# Side-chain requirements of a nanobody modelled against a FeoA family protein

The target is a FeoA family protein from Oleidesulfovibrio alaskensis, one of a group of small proteins associated with bacterial ferrous iron uptake. The binder is a 122-residue nanobody.

Target sequence: MCLTHLQELQKAVVTAVSGNQELLKRLASMGLCSGTTVRMLKARKKGPLLVECKGTYLALSYDIASRIRLEPAQAVL

Starting nanobody: QVQLQESGGGLVQAGGSLRLSCAKSGRTSGIINMGWFRQAPGKEREFVAAIVLDFGITNYADSVKGRFTILRDKGMNTAYLQMNSLEPEDTAVYYCAAGEINFGFADGYDFWGQGTQVTVSS

Structure prediction before any mutation:
């Protein structure tokens, strides 16, 4: 699934991030890379998203969020 | 391209107040956060405050909590830094920053202003 589709208050694990090497390097340096757990906090309709990552807030544009692939963090589905 | 224009710096006595302004212009549609940093002579640039524009969520460095407030206008084109109870240790060049990612407040800034001097005299 894509980060833009994660429901509020749900957790998921990042499985892949797509983009140029500079974007991937920036996101990875902030800990947003494969294996990282994220939790959706707030989203605007086709607008920015606010997530929790490694105990801090991360705000992402819709375009950047659409490049982040996820799987559910736990079998809580 | 995004351009940031700071204003409002100057000389103030200890205990006084200043309000800094930073206006963004150009291709700003991807900008989601704005922040303020400062650099005193001989020191590293340090984080002061940031705001996630659409959500109004703020964060502050411990050294300025309770004294400084980051604000935005309704159009979300301008961020303000209201600085109260200023101390000589607040003397620095203050830089506005903006980015498409806000992660932990100090990282993710792609665009920077030229800086505005704030001098707090005892």
């Amino acid at each position: 699934m894509c980060l833009t589709h994660l429901q509020e208050l749900q957790k998921a694990v990042v499985t892949a991030v797509s983009g140029n090497q500079e974007l991937l390097k920036r996101l990875a340096s902030m800990g947003l890379c494969s294996g990282t757990t994220v939790r959706m906090l707030k989203a605007r309709k086709k607008g920015p998203l606010l997530v929790e990552c490694k105990g801090t807030y991360l705000a992402l544009s819709y375009d950047i969020a659409s490049r982040i692939r996820l799987e559910p963090a736990q079998a809580v589905l | 391209q995004v351009q940031l224009q700071e204003s409002g710096g100057g000389l103030v006595q200890a205990g006084g107040s200043l309000r800094l302004s930073c206006a963004k212009s150009g291709r700003t549609s991807g900008i989601i956060n704005m922040g303020w940093f400062r650099q005193a002579p001989g020191k590293e640039r340090e984080f002061v405050a940031a705001i996630v524009l659409d959500f109004g969520i703020t964060n502050y460095a411990d050294s300025v909590k309770g004294r400084f407030t980051i604000l935005r206008d309704k159009g979300m084109n301008t961020a303000y830094l209201q600085m109260n109870s200023l101390e000589p240790e607040d003397t620095a060049v203050y830089y506005c920053a903006a980015g498409e990612i806000n992660f932990g407040f100090a990282d993710g800034y792609d665009f920077w202003g030229q800086g505005t001097q704030v001098t707090v005299s005892s």

The site on the target combines a stretch of strand from Tyr57 to Leu60, helical residues including Arg26, Met30 and Ile64, and loop residues such as Arg44, Pro48 and Ser61. Numbering is sequential along each chain and follows no antibody scheme.

All structures are predicted, and each effect comes from comparing modelled interfaces rather than from measurement. Every round applies substitutions to the current lead, the best design up to that point. The starting nanobody has no reliably predicted binding mode.

## 1. Ile101 to Pro and Asp107 to Ala

Changing the binder's Ile101 to Pro and Asp107 to Ala, both in CDR3, decreases predicted affinity. Neither design docks convincingly, so contacts cannot explain the difference or assign it to either substitution. The starting design remains the current lead.

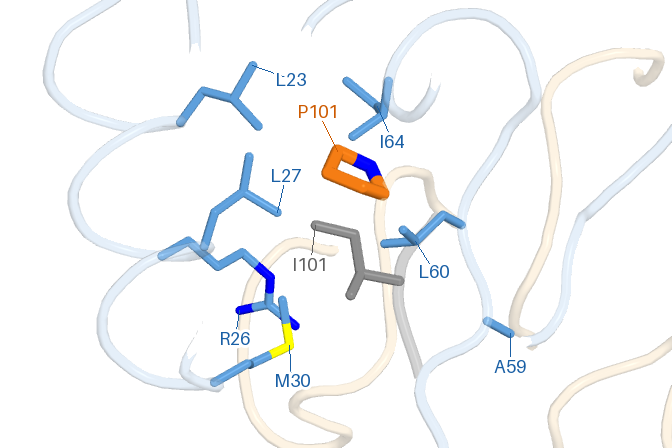
Ile101 to Pro is shown near target Arg26, Leu27, Met30, Leu60 and Ile64, with the old side chain gray, the new one orange and the target's residues blue. The close-ups each come from a single predicted structure, whose polar contacts are dashed; the discussion ignores those that don't recur across predictions.

## 2. Phe105 to His

Substituting Phe105 to His in CDR3 leaves predicted affinity essentially unchanged. The ring becomes smaller and more polar, but placement on the target stays uncertain. The substitution is set aside.

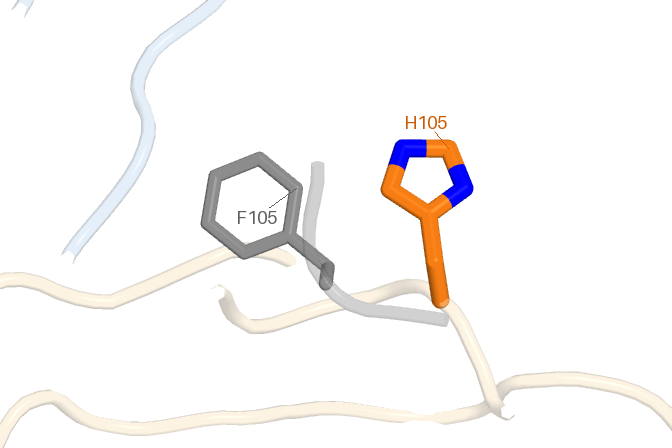
Phe105 to His is shown with the old binder laid onto the new pose and no target residue close enough to draw.

## 3. Ile32 to Val

With Ile32 to Val in CDR1, the variant outperforms the starting design in silico. A well-defined pose appears, with Val32 against target Pro48, Ala59, Leu60 and Ser61. Valine is one carbon smaller and still branched next to the backbone, which may help this particular sequence settle on the patch. The variant becomes the current lead.

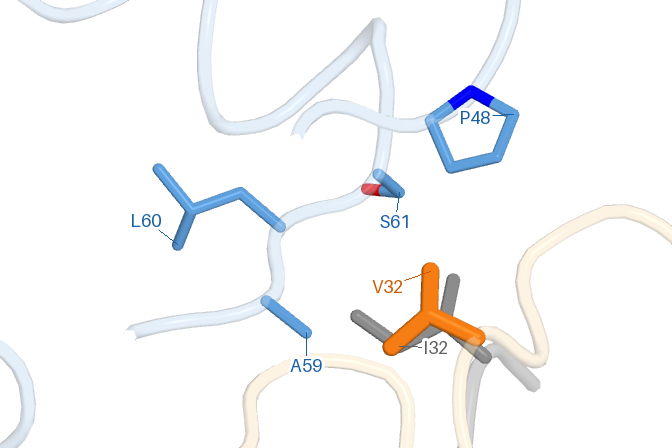
Ile32 to Val is shown with target Pro48, Ala59, Leu60 and Ser61.

## 4. Ile101 to Pro

Ile101 to Pro, now made alone, decreases predicted affinity sharply. In the current lead, Ile101 rests against target Leu27, Met30, Leu60 and Ile64, a hydrophobic cluster bordered by Arg26. With proline, the model no longer places the binder reliably. Proline reaches less far and constrains the backbone, probably disrupting both this packing and the neighbouring hydrogen bonds. Isoleucine stays.

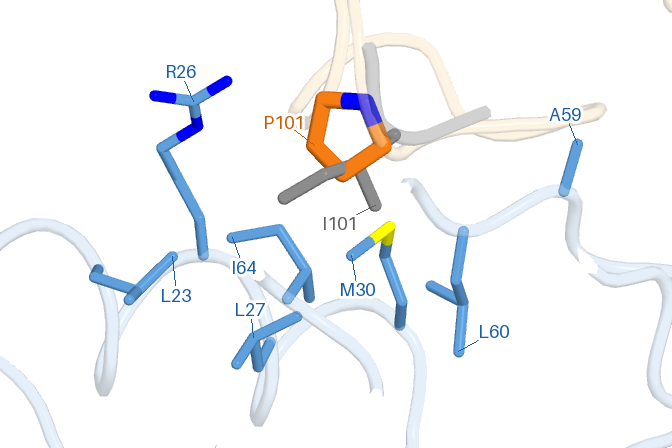
Ile101 to Pro is shown with target Leu23, Arg26, Leu27, Met30, Leu60 and Ile64.

## 5. Glu100 to Gly and Phe103 to Ile

Combining Glu100 to Gly with Phe103 to Ile in CDR3 produces a large decrease in predicted affinity. Beforehand, Glu100 forms a backbone hydrogen bond with target Ser61, and Phe103 lies against target Met30, Thr56 and Leu58; afterwards, no dependable pose remains. Glycine may loosen the loop, while isoleucine lacks a broad aromatic face. Either could be responsible, and neither is kept.

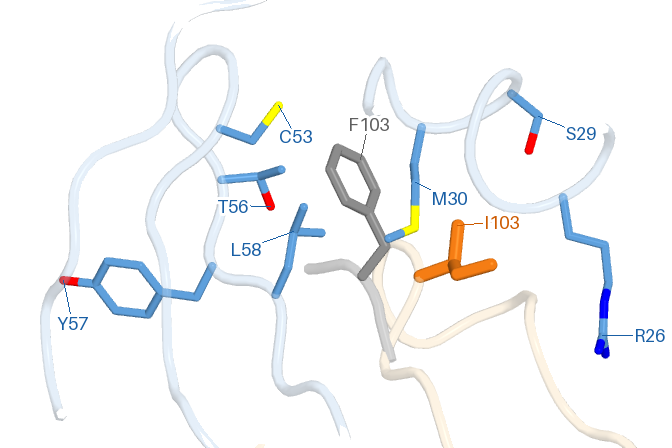
Phe103 to Ile is shown with target Met30, Thr56, Tyr57 and Leu58.

## 6. Phe105 to Trp

The Phe105 to Trp variant underperforms the current lead in silico. Phe105 touches target Tyr57, whereas the tryptophan variant has no clear docking position. Since the smaller histidine made little difference earlier, the fused ring may simply be too bulky here. The substitution is dropped.

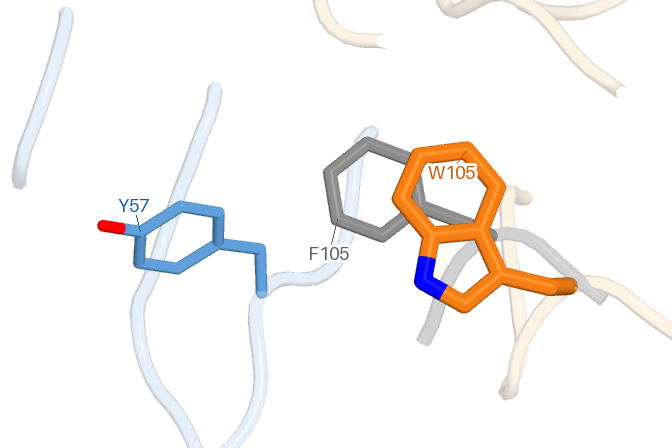
Phe105 to Trp is shown with target Tyr57.

## 7. Ile101 to Met

Predicted affinity holds about steady with Ile101 to Met. Methionine retains contact with target Leu27, Met30 and Ile64 but not Arg26 or Leu60, and binder Val52 newly reaches target Ala59. Taken with the proline result, this suggests that the cluster accepts different hydrophobic side chains if they have enough reach and leave the backbone free. The current lead keeps Ile101.

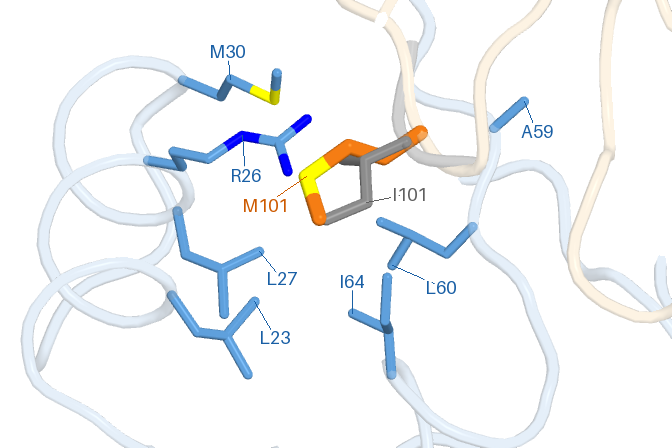
Ile101 to Met is shown with target Arg26, Leu27, Met30, Leu60 and Ile64.

## 8. Val32 to Leu

Changing Val32 to Leu decreases predicted affinity. Valine's fit against target Pro48, Ala59, Leu60 and Ser61 gives way to an uncertain pose. Leucine is also hydrophobic, but it is larger and branches farther from the backbone, so shape probably matters at this patch. Val32 is retained.

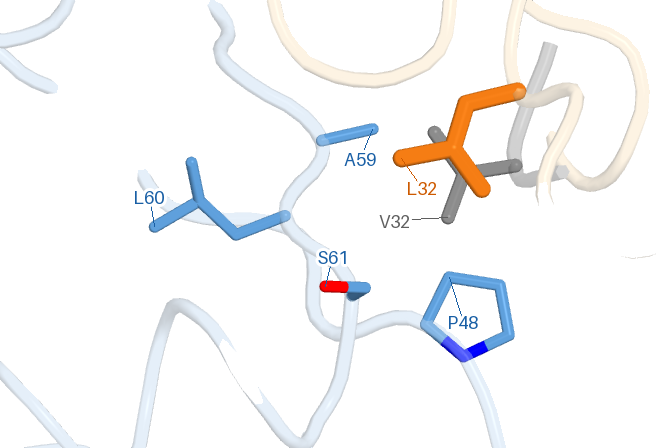
Val32 to Leu is shown with target Pro48, Ala59, Leu60 and Ser61.

## 9. Asn102 to Gly and Phe103 to Trp

Together, Asn102 to Gly and Phe103 to Trp increase predicted affinity. Position 102 gives up its backbone hydrogen bond with target Ala59 and only grazes Leu58 and Ala59. The ring at 103 moves from target Met30, Thr56 and Leu58 to Tyr57. Binder Glu100 gains a hydrogen bond and packing with target Ser61, while binder Gly104 and Gly108 lose backbone hydrogen bonds to target Tyr57 and Arg26, respectively.

CDR3 appears to reseat itself, perhaps because glycine makes room for the larger ring, although the two contributions cannot be separated. Both substitutions are carried forward.

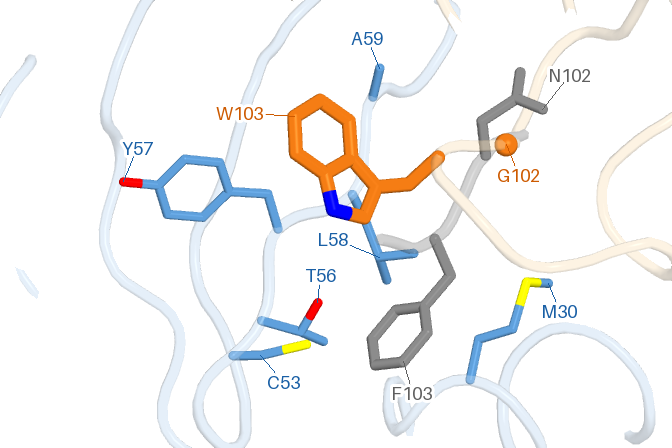
Phe103 to Trp and Asn102 to Gly are shown with target Met30, Thr56, Tyr57, Leu58 and Ala59.

## 10. Ile57 to Trp and Asp110 to Lys

A variant carrying Ile57 to Trp in CDR2 and Asp110 to Lys in CDR3 outperforms the current lead in silico. Where binder Ile57 touched only target Lys42, tryptophan also covers Arg44 and Leu50; its flat ring suits both leucine and the long stems of basic side chains. Position 110 trades a salt bridge with target Arg26 for simple packing against it.

Binder Val52 and Phe55 also pick up target Pro48 and Gly47, respectively, though binder Asp54 loses a hydrogen bond to Arg44. Broader CDR2 coverage is a plausible but unisolated cause of the gain. Both substitutions join the current lead.

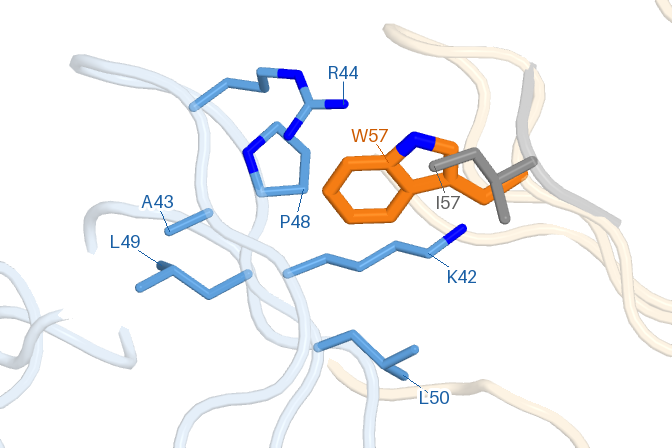
Ile57 to Trp is shown with target Lys42, Arg44, Pro48 and Leu50, with the old binder laid onto the new pose.

## 11. Gly102 to Ile and Trp103 to Met

Predicted affinity decreases steeply with Gly102 to Ile and Trp103 to Met. In the current lead, Gly102 has recovered the backbone hydrogen bond with target Ala59, and Trp103 spans target Leu50, Tyr57, Leu58 and Ala59. The variant cannot be placed with confidence. Added bulk beside the strand, loss of the ring, or both may account for this, and the pair is discarded.

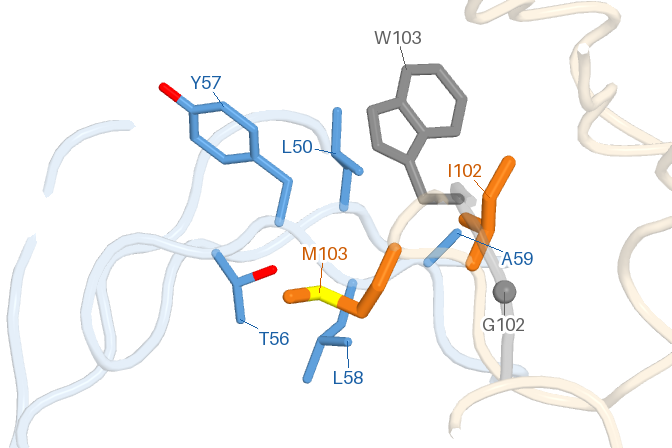
Trp103 to Met and Gly102 to Ile are shown with target Leu50, Tyr57, Leu58 and Ala59, with the variant laid onto the earlier design's pose.

## 12. Asn33 to Val

Asn33 to Val in CDR1 increases predicted affinity. Asparagine hydrogen-bonds to the backbone of target Ala59, whereas valine makes nonpolar contact with that residue. Burying an amide means stripping away its water, a cost that the hydrogen bond may not repay. Val33 is adopted.

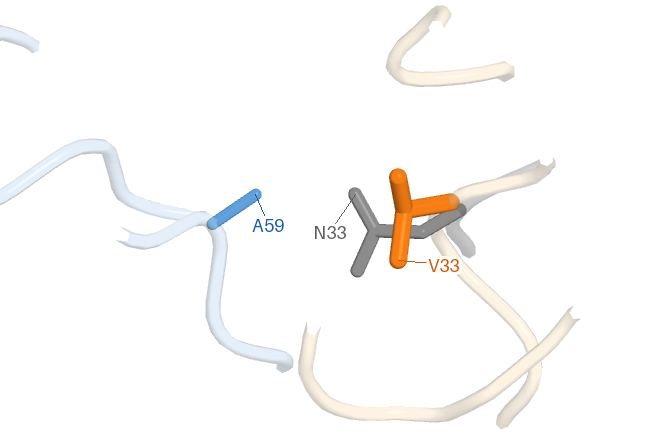
Asn33 to Val is shown with target Ala59.

## 13. Gly102 to Leu

On its own, Gly102 to Leu underperforms the current lead in silico by a wide margin. The defined pose disappears, and with it glycine's backbone hydrogen bond to target Ala59. With Trp103 in place, the loop may lie too close to the strand for a side chain to fit comfortably, or may need glycine's backbone freedom. Glycine is kept.

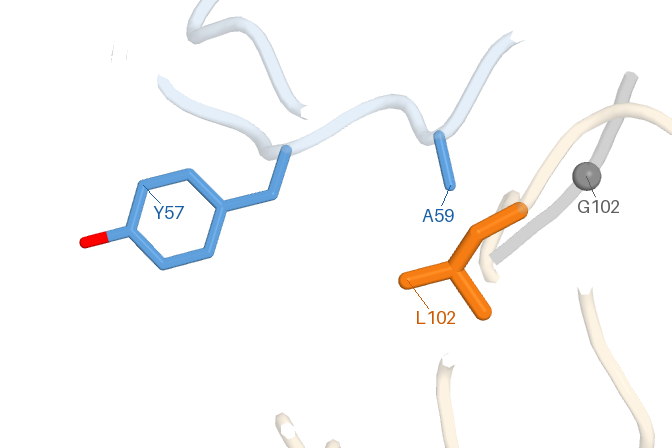
Gly102 to Leu is shown with target Tyr57 and Ala59.

## 14. Gly102 to Met and Lys110 to Tyr

Pairing Gly102 to Met with Lys110 to Tyr greatly decreases predicted affinity. Met102 preserves the backbone hydrogen bond with target Ala59 and adds packing against Tyr57, Leu58 and Ala59. Tyr110 makes no consistent contact, whereas lysine touched target Arg26. Binder Val33, Val52 and Phe55 lose their respective contacts with target Ala59, Pro48 and Gly47, while others form nearby.

Accommodating methionine may displace the other loops, but the contacts do not clearly explain so large a drop. Neither substitution is retained.

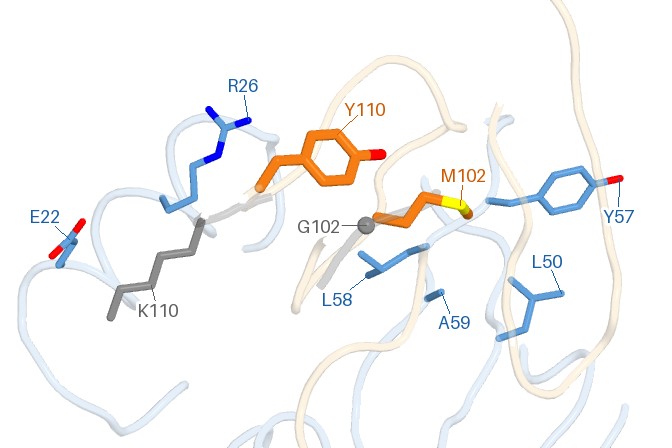
Gly102 to Met and Lys110 to Tyr are shown with target Glu22, Arg26, Tyr57, Leu58 and Ala59.

## 15. Val32 to Ile, Phe105 to His and Gly108 to Asp

Introducing Val32 to Ile, Phe105 to His and Gly108 to Asp increases predicted affinity. Val32 by now touches only target Pro48 and Ser61, and isoleucine extends this to Ala59 and Leu60. His105 keeps phenylalanine's contact with target Thr56 but not Met30. Gly108 merely brushed target Arg26 and Met30, whereas Asp108 forms a backbone hydrogen bond to Arg26 and leans on Leu58; its negative charge may also suit the arginine. Binder Val33 loses target Ala59, and binder Glu100 loses a hydrogen bond to Ser61.

No single substitution can be credited, but the return of the original isoleucine suggests that the preferred size at 32 depends on its surroundings. All three are carried forward.

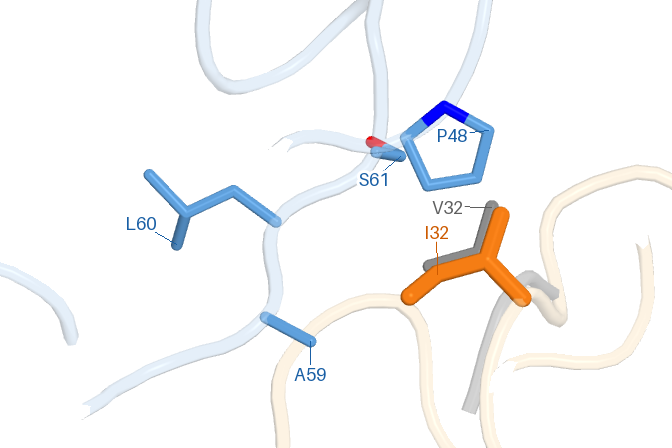
Val32 to Ile is shown with target Pro48, Ala59, Leu60 and Ser61.

## 16. Gly102 to Asn and Lys110 to Asn

The variant with Gly102 to Asn and Lys110 to Asn strongly underperforms the current lead in silico. Gly102 was hydrogen-bonded to the backbone of target Ala59, and Lys110 had come to form a salt bridge with target Glu22; the variant has no trustworthy pose. Asparagine was compatible with docking at 102 in earlier designs, so the reseated loop may no longer accommodate it, or the lost charge at 110 may matter. The current lead stands.

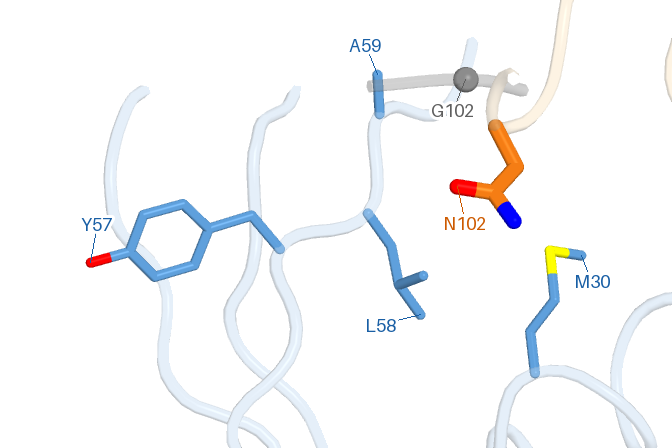
Gly102 to Asn is shown with target Met30, Tyr57, Leu58 and Ala59.

## 17. Asp54 to Ser and Phe55 to Leu

Asp54 to Ser and Phe55 to Leu, both in CDR2, leave predicted affinity much as it was. Serine only skims target Pro48, which aspartate packed against, and leucine keeps phenylalanine's contacts with target Arg44 and Pro48 but not Gly47. This edge of the interface seems tolerant of smaller side chains. The pair is not adopted.

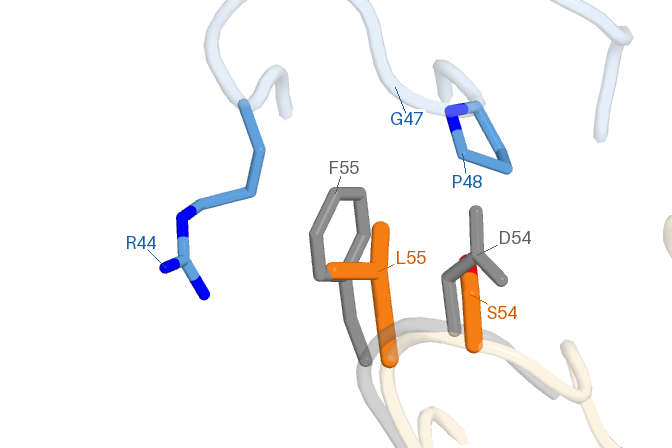
Phe55 to Leu and Asp54 to Ser are shown with target Arg44, Gly47 and Pro48.

## The best design and what the predictions favor

The best design comes from round 15. It far outperforms the start in silico and has a confidently predicted interface. Its net substitutions are Asn33 to Val, Ile57 to Trp, Asn102 to Gly, Phe103 to Trp, Phe105 to His, Gly108 to Asp and Asp110 to Lys.

Final sequence: QVQLQESGGGLVQAGGSLRLSCAKSGRTSGIIVMGWFRQAPGKEREFVAAIVLDFGWTNYADSVKGRFTILRDKGMNTAYLQMNSLEPEDTAVYYCAAGEIGWGHADDYKFWGQGTQVTVSS

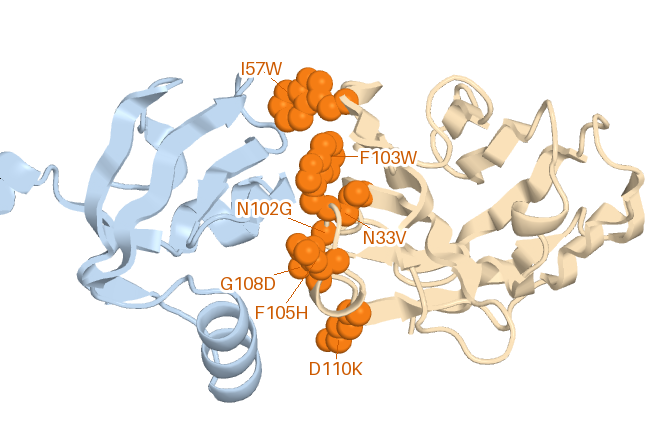
The whole final complex is shown with the target pale blue, the binder pale orange and side chains that differ from the start as orange spheres.

The predictions favor a CDR3 that lies along the target's strand, with the backbones of binder Glu100 and Gly102 hydrogen-bonded to target Ser61 and Ala59. Binder position 101 needs a hydrophobic side chain, isoleucine or methionine, for the cluster around target Met30 and Ile64. Glycine at binder 102 pairs with tryptophan at 103, which covers target Leu50, Tyr57 and Leu58.

In CDR1, the models favor valine or isoleucine at 32 against target Pro48 and Ser61, and valine over asparagine at 33, although Val33 makes no steady contact in the best design. In CDR2, a broad ring at 57 covers target Lys42 to Arg44 and Pro48 to Leu50, while binder positions 54 and 55 appear more permissive. Binder Asp108 near target Arg26 and binder Lys110 opposite target Glu22 complement the target's charges, though these residues and Trp57 were only introduced in combinations.

The predictions argue against proline at binder position 101, leucine at 32, tryptophan at 105 and any of the tested replacements for Gly102 once Trp103 is present. Variants lacking a ring at 103 also fare poorly, although each carries a second substitution.